# Antibody substitutions against a Desulfitobacterium DUF1858 domain-containing protein

Target sequence: MVNINSLMKYGDVLKQYPQLKPLFRRLGIPVSGCGIYYLLDMTLDQLAQRYNLATETLLKVLQRGY

Starting antibody Fv: VH: QVQLPESGPRLVKPSETLSLTCSVSGESINNEYSDWTWIRQHPGKGLEWIGNIHYDGSTAYSPSLKTRLTISIDTSKNQFYLRLNSATAADTAVYYCARRDDRDYDDGDPIINMDVWGQGTTVTVSS VL: DIVMTQSPLSLPVTPGEPASISCRSSQSLVDYRGYNALDWYLQKPGQSPQLLIYLASNRFSGVPDRFSGSGSGTYFTLKISRVEAEDVGVYYCMQAVGKFFTFGQGTKVEIK

Predicted complex (target, then binder):
């Protein structure tokens, strides 16, 4: 069970829940490469805004896992 | 087997732009697992990291070179490039390209930095 | 800015004996995944550098088991259990904890 909220930082989410990487990648959000380091300190809310997603939609996708 | 030959002019005049090409063979540069890296080595000195580029065009630059530095990528030619403006004698070095391999996709397999290196190309900045 | 300091800078060795090189960083090298993002490279005379050890302690493919790495946080060690003549060259540590990488100054290993 993934327990996340919109205030968690991307880097902490990737560390705690590495199984979510395929979901982020499918959403077009980088999970590797030098560009990831510009994202690691963003909250999930900020990350959603950066990638033109509603925060609620992002959280639903991540919490369902499928 | 991945190979990374470097190419470009061996002599650059001061104030001109130093431009190098890394031609990648044996693997597509258009992949999400790898960064592509420039490193240099001044005569008789150690290694200095210049910067990385990912296939999507994102970069990380050495802070000491950032104001003069552009690294770019052309996935259709399987090449990435180094451009260093306003060259001085201090830019005389052997320039290497290298691959950073990040296969840590799901569950903590390690990042392997600089696992493949080019043979190096010497650039001299002199009048 | 992470400063990497190697010791010693010059290491004359006798074949068959152990050798040890240290690398100290100005900041922790534990990356966002929890790995010690410290690599060791060897540049043999006239060659491009080659990877020996990644993430502090993992031997890269084809590297002999006489090479071992250890350490965490800010202090790291490369050990050669029995030096061979082919091990001469300059050894570099490198940090890759974030987006900016930094090499140590190098340790020149040579047969005395």
């Amino acid at each position: 069970m993934v327990n996340i909220n919109s205030l968690m930082k991307y880097g902490d989410v990737l560390k705690q829940y590495p199984q979510l990487k395929p979901l982020f990648r499918r959403l077009g959000i980088p999970v590797s490469g030098c560009g990831i380091y510009y994202l690691l300190d963003m909250t999930l809310d900020q990350l959603a805004q950066r990638y033109n997603l509603a925060t609620e939609t992002l959280l639903k996708v991540l919490q369902r896992g499928y | 087997q991945v190979q990374l030959p470097e190419s470009g002019p061996r002599l650059v005049k001061p104030s001109e732009t130093l431009s190098l090409t890394c031609s990648v063979s044996g693997e597509s540069i258009n992949n999400e697992y790898s960064d592509w890296t420039w490193i240099r080595q001044h005569p008789g000195k150690g290694l200095e990291w210049i910067g990385n580029i990912h296939y999507d065009g994102s970069t990380a630059y050495s802070p000491s070179l950032k104001t003069r530095l552009t690294i770019s990528i052309d996935t259709s030619k399987n090449q990435f490039y180094l451009r260093l403006n306003s060259a001085t004698a201090a830019d005389t070095a052997v320039y290497y390209c290298a691959r950073r391999d990040d296969r840590d996709y799901d569950d903590g397999d390690p990042i392997i930095n600089m696992d493949v290196w080019g043979q190096g190309t010497t650039v001299t900045v002199s009048s | 800015d992470i400063v990497m300091t190697q010791s010693p800078l010059s290491l004359p060795v006798t074949p068959g004996e152990p050798a040890s090189i240290s690398c100290r960083s100005s900041q922790s090298l534990v990356d966002y995944r929890g790995y010690n993002a410290l690599d060791w490279y060897l540049q043999k005379p006239g060659q491009s550098p080659q990877l020996l050890i990644y993430l502090a302690s993992n031997r890269f493919s084809g590297v002999p088991d006489r090479f071992s790495g250890s350490g965490s946080g800010t202090y790291f060690t490369l050990k050669i259990s029995r030096v061979e003549a082919e091990d001469v060259g300059v050894y570099y540590c490198m940090q890759a904890v974030g987006k900016f990488f930094t090499f140590g100054q190098g340790t020149k290993v040579e047969i005395k």

The target is a DUF1858 domain-containing protein from Desulfitobacterium, possibly just one domain of it. Residues are numbered sequentially along each chain, without an antibody numbering scheme. All structures and binding outcomes here are computed predictions, and none is measured.

The site centres on target Ser32 and Gly33, in a loop, and the helical stretch from Cys34 to Tyr38. In the starting model, heavy Asp35, Asn52 and His54 gather around target Gly33 and Cys34. Light Tyr32 lies against target Leu14, Tyr37 and Leu40, while light Lys99 meets both target tyrosines. Heavy Glu32 and Asp104 form salt bridges with target Arg25 and Lys21, respectively.

## Heavy p.Asp107Ser

Replacing Asp107 with serine in CDR-H3 leaves predicted binding essentially unchanged. Neither residue holds a steady contact with the target. The pose does shift: heavy Glu32 loses its salt bridge to target Arg25, while heavy Asp35 leaves target Gly33 and hydrogen-bonds to Tyr38. These changes may offset each other. The starting design stays in place.

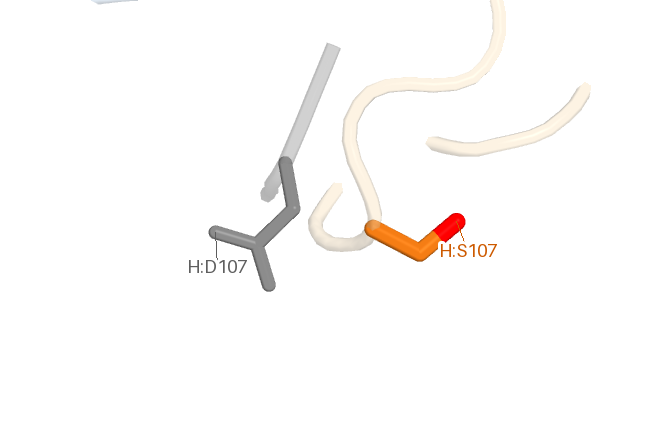
Heavy p.Asp107Ser with the old binder laid onto the new pose, old side chain gray and new one orange; target residues, blue in these close-ups, are too distant to be drawn. Only one of the repeated predictions is pictured each time, with dashes for its possible hydrogen bonds; the text follows the consensus of the predictions, so the two can differ.

## Heavy p.Asp106Ser

Predicted binding is also unchanged with serine at the neighbouring position. Asp106 only grazes target Pro18 and Gln19, and serine has no lasting contact. The carboxylate appears to contribute little in this pose, and the substitution is not kept.

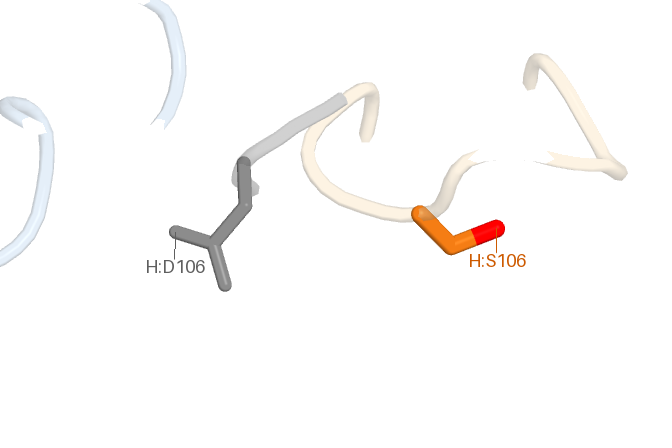
Heavy p.Asp106Ser, with the old binder laid onto the new pose and no target residue near enough to draw.

## Heavy p.Glu32Lys

This charge reversal in CDR-H1 leaves predicted binding about level. Glu32 has a salt bridge with target Arg25 and a backbone hydrogen bond with target Ser32, and lysine keeps neither. As the pose shifts, heavy Asp35 gives up target Gly33 and Cys34 for Tyr38, and heavy His54 settles against Cys34. The salt bridge seems dispensable when such alternatives are available. Lysine is not carried forward.

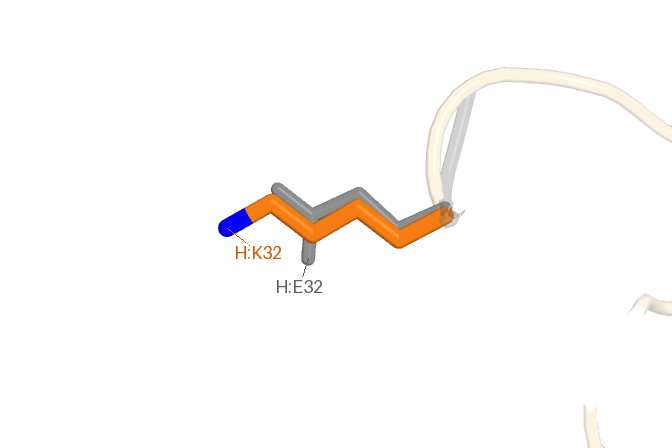
Heavy p.Glu32Lys, with the old binder laid onto the new pose and no target residue in drawing range.

## Heavy p.Asp102Gln

Glutamine at this CDR-H3 position makes no clear difference to predicted binding. Asp102 brushes target Ser32 and Gly33, and the longer, neutral glutamine brushes Gly33 and Cys34. The pose again trades the salt bridge at target Arg25 for contact with Tyr38. With neither side chain firmly engaged here, there is probably little to gain or lose. Aspartate stays.

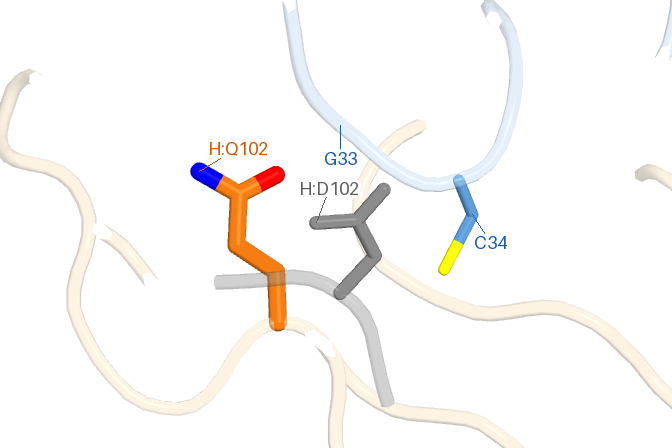
Heavy p.Asp102Gln beside target Gly33 and Cys34, with the old binder laid onto the new pose.

## Heavy p.Ser58Ala

With alanine at this CDR-H2 position, predicted binding is unchanged. Ser58 lightly touches target Cys34 and Gly35, whereas alanine rests against target Tyr38 in a shifted pose. Heavy Asp35 also reaches Tyr38, and heavy Glu32 releases target Arg25. A methyl group offers the ring little surface, apparently too little to matter. The starting design is still the reference.

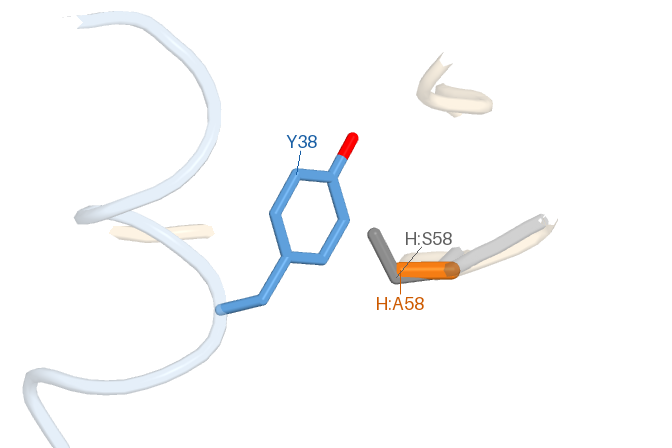
Heavy p.Ser58Ala beside target Tyr38, with the old binder laid onto the new pose.

## Heavy p.Ser58Arg

Arginine at the same position improves predicted binding. In place of serine's faint contacts, it lies against target Tyr38, although its positive charge comes close to target Arg50. The pose shifts: heavy Asp35 hydrogen-bonds to Tyr38, and heavy Glu32 exchanges its bonds to target Arg25 and Ser32 for a backbone-to-backbone hydrogen bond with Cys34.

Similar shifts bring no gain in earlier variants, and alanine also reaches Tyr38. The benefit may therefore come from arginine's long chain and flat guanidinium group, which can cover more of an aromatic ring, outweighing the nearby like charge. This variant becomes the best design so far.

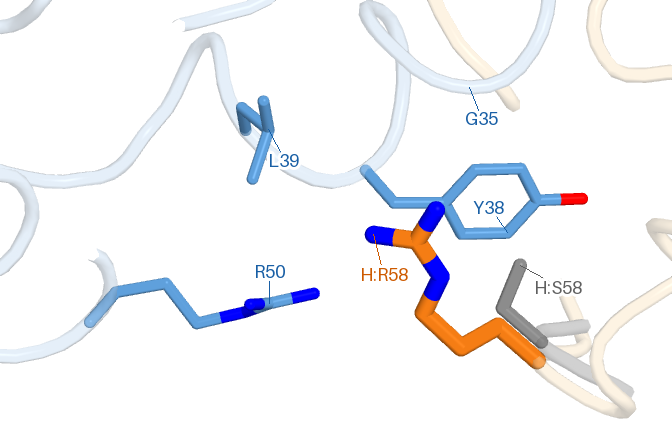
Heavy p.Ser58Arg with target Gly35, Tyr38, Leu39 and Arg50, the old binder laid onto the new pose.

## Light p.Tyr32Trp

Predicted binding is reduced when this CDR-L1 tyrosine becomes tryptophan. Tyr32 sits against target Leu14, Ile36, Tyr37 and Leu40, a largely hydrophobic patch. Tryptophan retains these partners and adds target Lys21, while heavy Asp104 gains contact with target Ser32. The contacts alone do not explain the decline, but the larger indole may fit less comfortably, and it lacks tyrosine's hydroxyl. Tyrosine is retained.

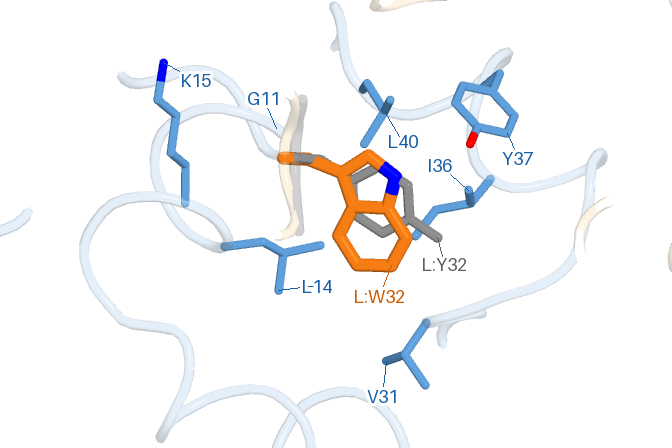
Light p.Tyr32Trp among target residues including Leu14, Ile36, Tyr37 and Leu40.

## Light p.Ala37Arg

Introducing arginine here in CDR-L1 gives improved predicted binding. Alanine has no steady target contact, but arginine is long enough to hydrogen-bond to target Tyr37. Light Arg33 now bonds to the same tyrosine, and light Tyr32 bonds to the backbone of target Val31. In exchange, packing is lost between light Tyr32 and target Tyr37, and between light Lys99 and target Tyr38. A tyrosine hydroxyl can both donate and accept hydrogen bonds, and supplying it with partners plausibly outweighs those losses. The substitution is carried forward alongside heavy Arg58.

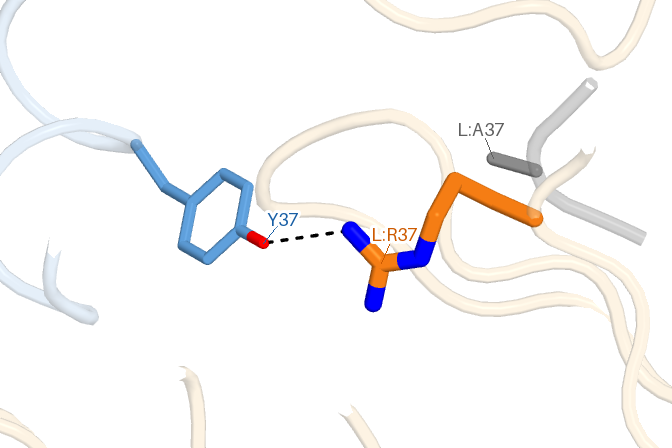
Light p.Ala37Arg with target Tyr37.

## Heavy p.Asp115Ala

Predicted binding is improved by alanine near the end of CDR-H3. Neither side chain makes steady contact with the target, so the contacts offer no explanation. An indirect effect on the conformation of the loop is possible. Heavy Ala115 joins the two arginines in the best design so far.

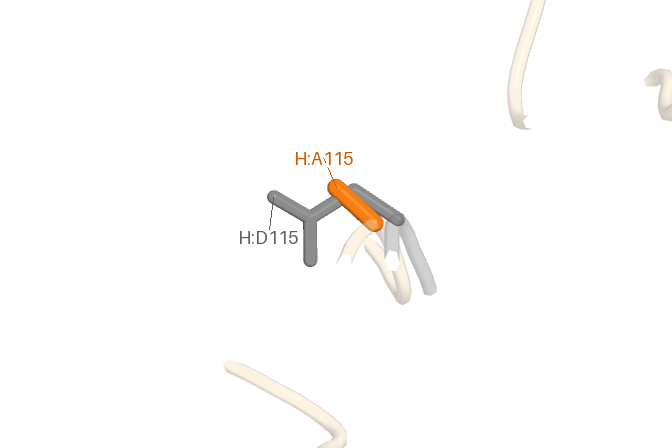
Heavy p.Asp115Ala, with no target residue close enough to draw.

## Heavy p.Asp102Asn

This conservative CDR-H3 substitution sharply reduces predicted binding. In the best design so far, Asp102 is closely engaged: it lies against target Gly33, Cys34 and Tyr37, and hydrogen-bonds to Tyr37 and the Gly33 backbone. Asparagine keeps all of these contacts. Elsewhere, light Tyr32 loses its bond to target Val31, and heavy Asp104 gains a salt bridge with target Lys21.

Since the two side chains are nearly the same shape, the lost charge is a likely cause, perhaps because it balances the antibody arginines around target Tyr37. Neutral glutamine is tolerated in the starting design, but there the position scarcely touches the target. Aspartate is kept.

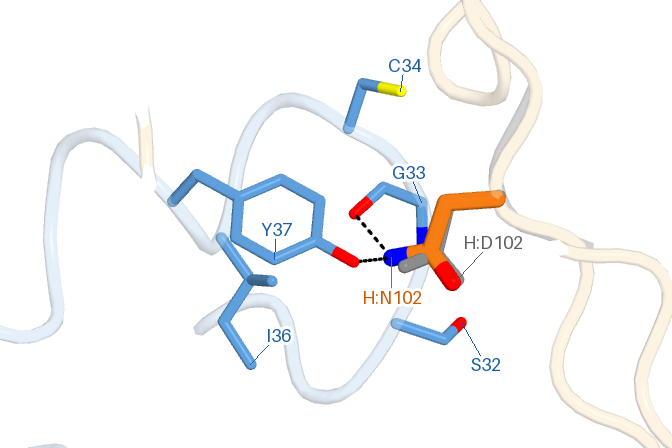
Heavy p.Asp102Asn with target Ser32, Gly33, Cys34, Ile36 and Tyr37.

## Heavy p.Asp102His

With histidine, predicted binding is again greatly reduced. The ring still lies against target Gly33, Cys34 and Tyr37, but makes neither of aspartate's hydrogen bonds. Light Arg33 also loses its bond to target Tyr37, while heavy Asp104 gains contact with target Ser32. Together with the asparagine variant, this suggests that the assembled interface needs a compact, negatively charged acceptor here. Histidine is discarded.

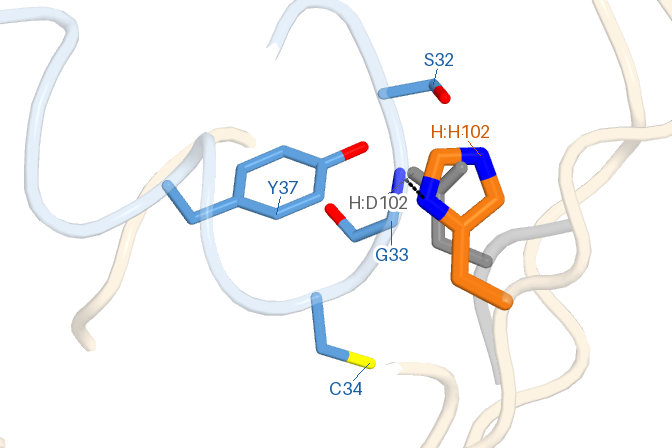
Heavy p.Asp102His with target Ser32, Gly33, Cys34 and Tyr37.

## Light p.Val30Tyr

Exchanging this CDR-L1 valine for tyrosine leaves predicted binding unchanged. Both residues merely skim target Lys15. The position seems to lie at the rim of the interface, where a larger ring finds no useful surface. Valine remains.

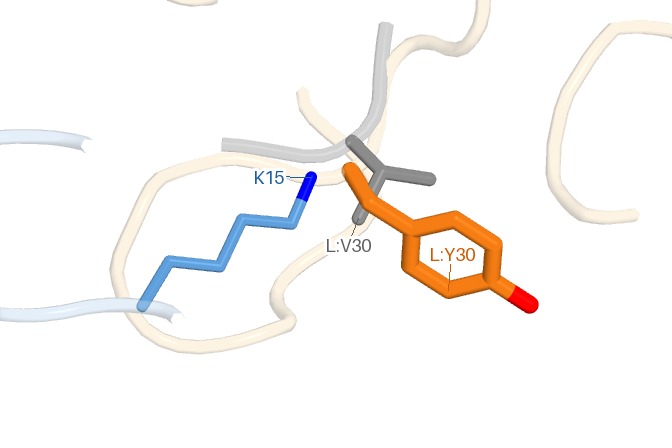
Light p.Val30Tyr near target Lys15.

## Heavy p.Asp104Asn

Neutralising this CDR-H3 aspartate reduces predicted binding. Its own contact, a light touch on target Ser32, is the same with asparagine. Nearby, however, heavy Asp102 loses its hydrogen bond to the target Gly33 backbone and its packing against Cys34. Asp104 may help hold the loop so that Asp102 sits properly, and it is retained.

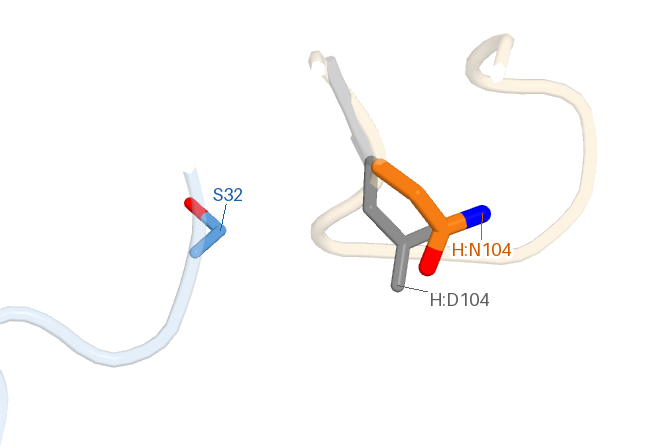
Heavy p.Asp104Asn near target Ser32.

## Heavy p.Thr59Pro

Proline at this CDR-H2 position has no evident effect on predicted binding. The backbone hydrogen bond from Thr59 to target Tyr38 in the starting model is by now only a glancing contact, which proline shares. The loop appears to tolerate the more rigid residue without benefiting. Threonine stays.

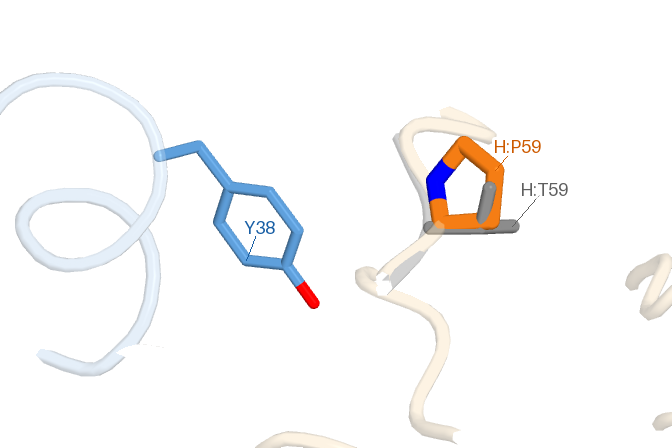
Heavy p.Thr59Pro near target Tyr38.

## Heavy p.Glu32Asp

Predicted binding holds steady when this CDR-H1 acid is shortened. Both residues bond to target Cys34 backbone to backbone, an interaction that needs no particular side chain. Light Val30 gains a backbone hydrogen bond with target Lys15 and light Tyr32 packs against target Val31, while heavy Asp102 loses its bond to target Gly33. These changes may cancel, and they suggest that this last bond is not decisive by itself. Glutamate is kept.

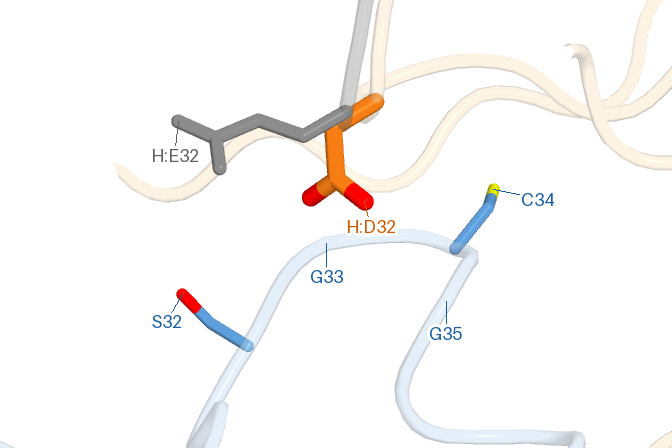
Heavy p.Glu32Asp with target Ser32, Gly33, Cys34 and Gly35.

## Heavy p.Thr59Asp

An aspartate in place of Thr59 leaves predicted binding unchanged. Like threonine, it only skirts target Tyr38, although light Lys99 regains contact with that ring. Tolerance of both proline and an acid suggests that little depends on this side chain. The substitution is not adopted.

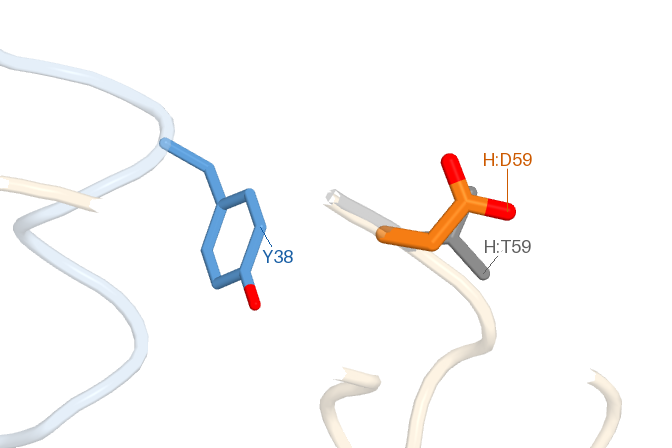
Heavy p.Thr59Asp near target Tyr38.

## Heavy p.Asn52Gln

Lengthening this CDR-H2 amide by one methylene leaves predicted binding strongly reduced. Asparagine and glutamine both make only marginal contact with target Tyr38, so the contacts do not account for the drop. The longer side chain might crowd the antibody residues around that tyrosine. Asparagine is retained.

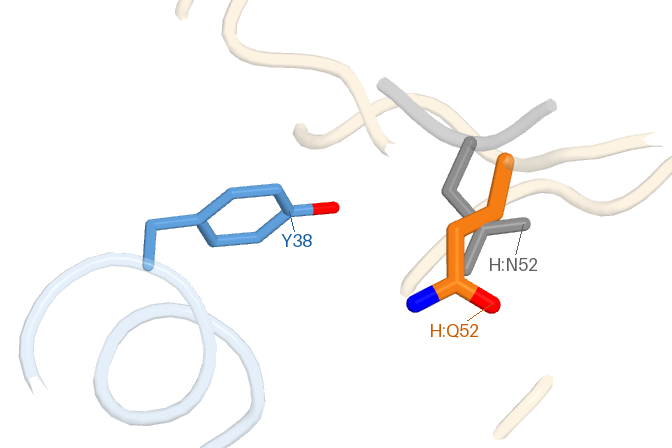
Heavy p.Asn52Gln near target Tyr38.

## The resulting design

The best design overall carries heavy p.Ser58Arg, light p.Ala37Arg and heavy p.Asp115Ala. Its predicted binding is greatly improved over the start, and its interface is modelled with confidence.

Final antibody Fv: VH: QVQLPESGPRLVKPSETLSLTCSVSGESINNEYSDWTWIRQHPGKGLEWIGNIHYDGRTAYSPSLKTRLTISIDTSKNQFYLRLNSATAADTAVYYCARRDDRDYDDGDPIINMAVWGQGTTVTVSS VL: DIVMTQSPLSLPVTPGEPASISCRSSQSLVDYRGYNRLDWYLQKPGQSPQLLIYLASNRFSGVPDRFSGSGSGTYFTLKISRVEAEDVGVYYCMQAVGKFFTFGQGTKVEIK

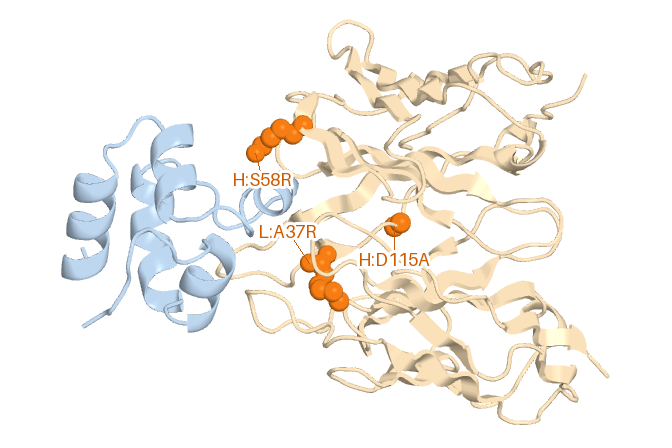
The whole final complex, with the target pale blue, the binder pale orange and the side chains that differ from the start as orange spheres.

## What this target wants from a binder

The predictions favor a binder that surrounds the target's Gly33–Cys34 segment and its two tyrosines. Target Tyr37 suits hydrogen-bonding partners, supplied by light Arg33, light Arg37 and heavy Asp102, with heavy Arg100 and light Lys99 packed alongside. Target Tyr38 takes a hydrogen bond from heavy Asp35 and packing from heavy His54 and Arg58. At heavy position 58, long arginine is favored over serine or alanine, even beside target Arg50. The patch of target Leu14, Ile36 and Leu40 prefers tyrosine to tryptophan at light position 32.

Once this interface is assembled, the predictions favor keeping aspartate at heavy positions 102 and 104 and asparagine at heavy position 52. Even a matching amide in place of either acid, or one extra methylene at position 52, is best avoided. Alanine is favored at heavy position 115, despite having no steady target contact.

Light position 30 and heavy positions 32 and 59 tolerate the substitutions tried. Heavy Asp106 forms a salt bridge with target Arg25 in the final model, so its tolerance of serine in the starting design may no longer hold.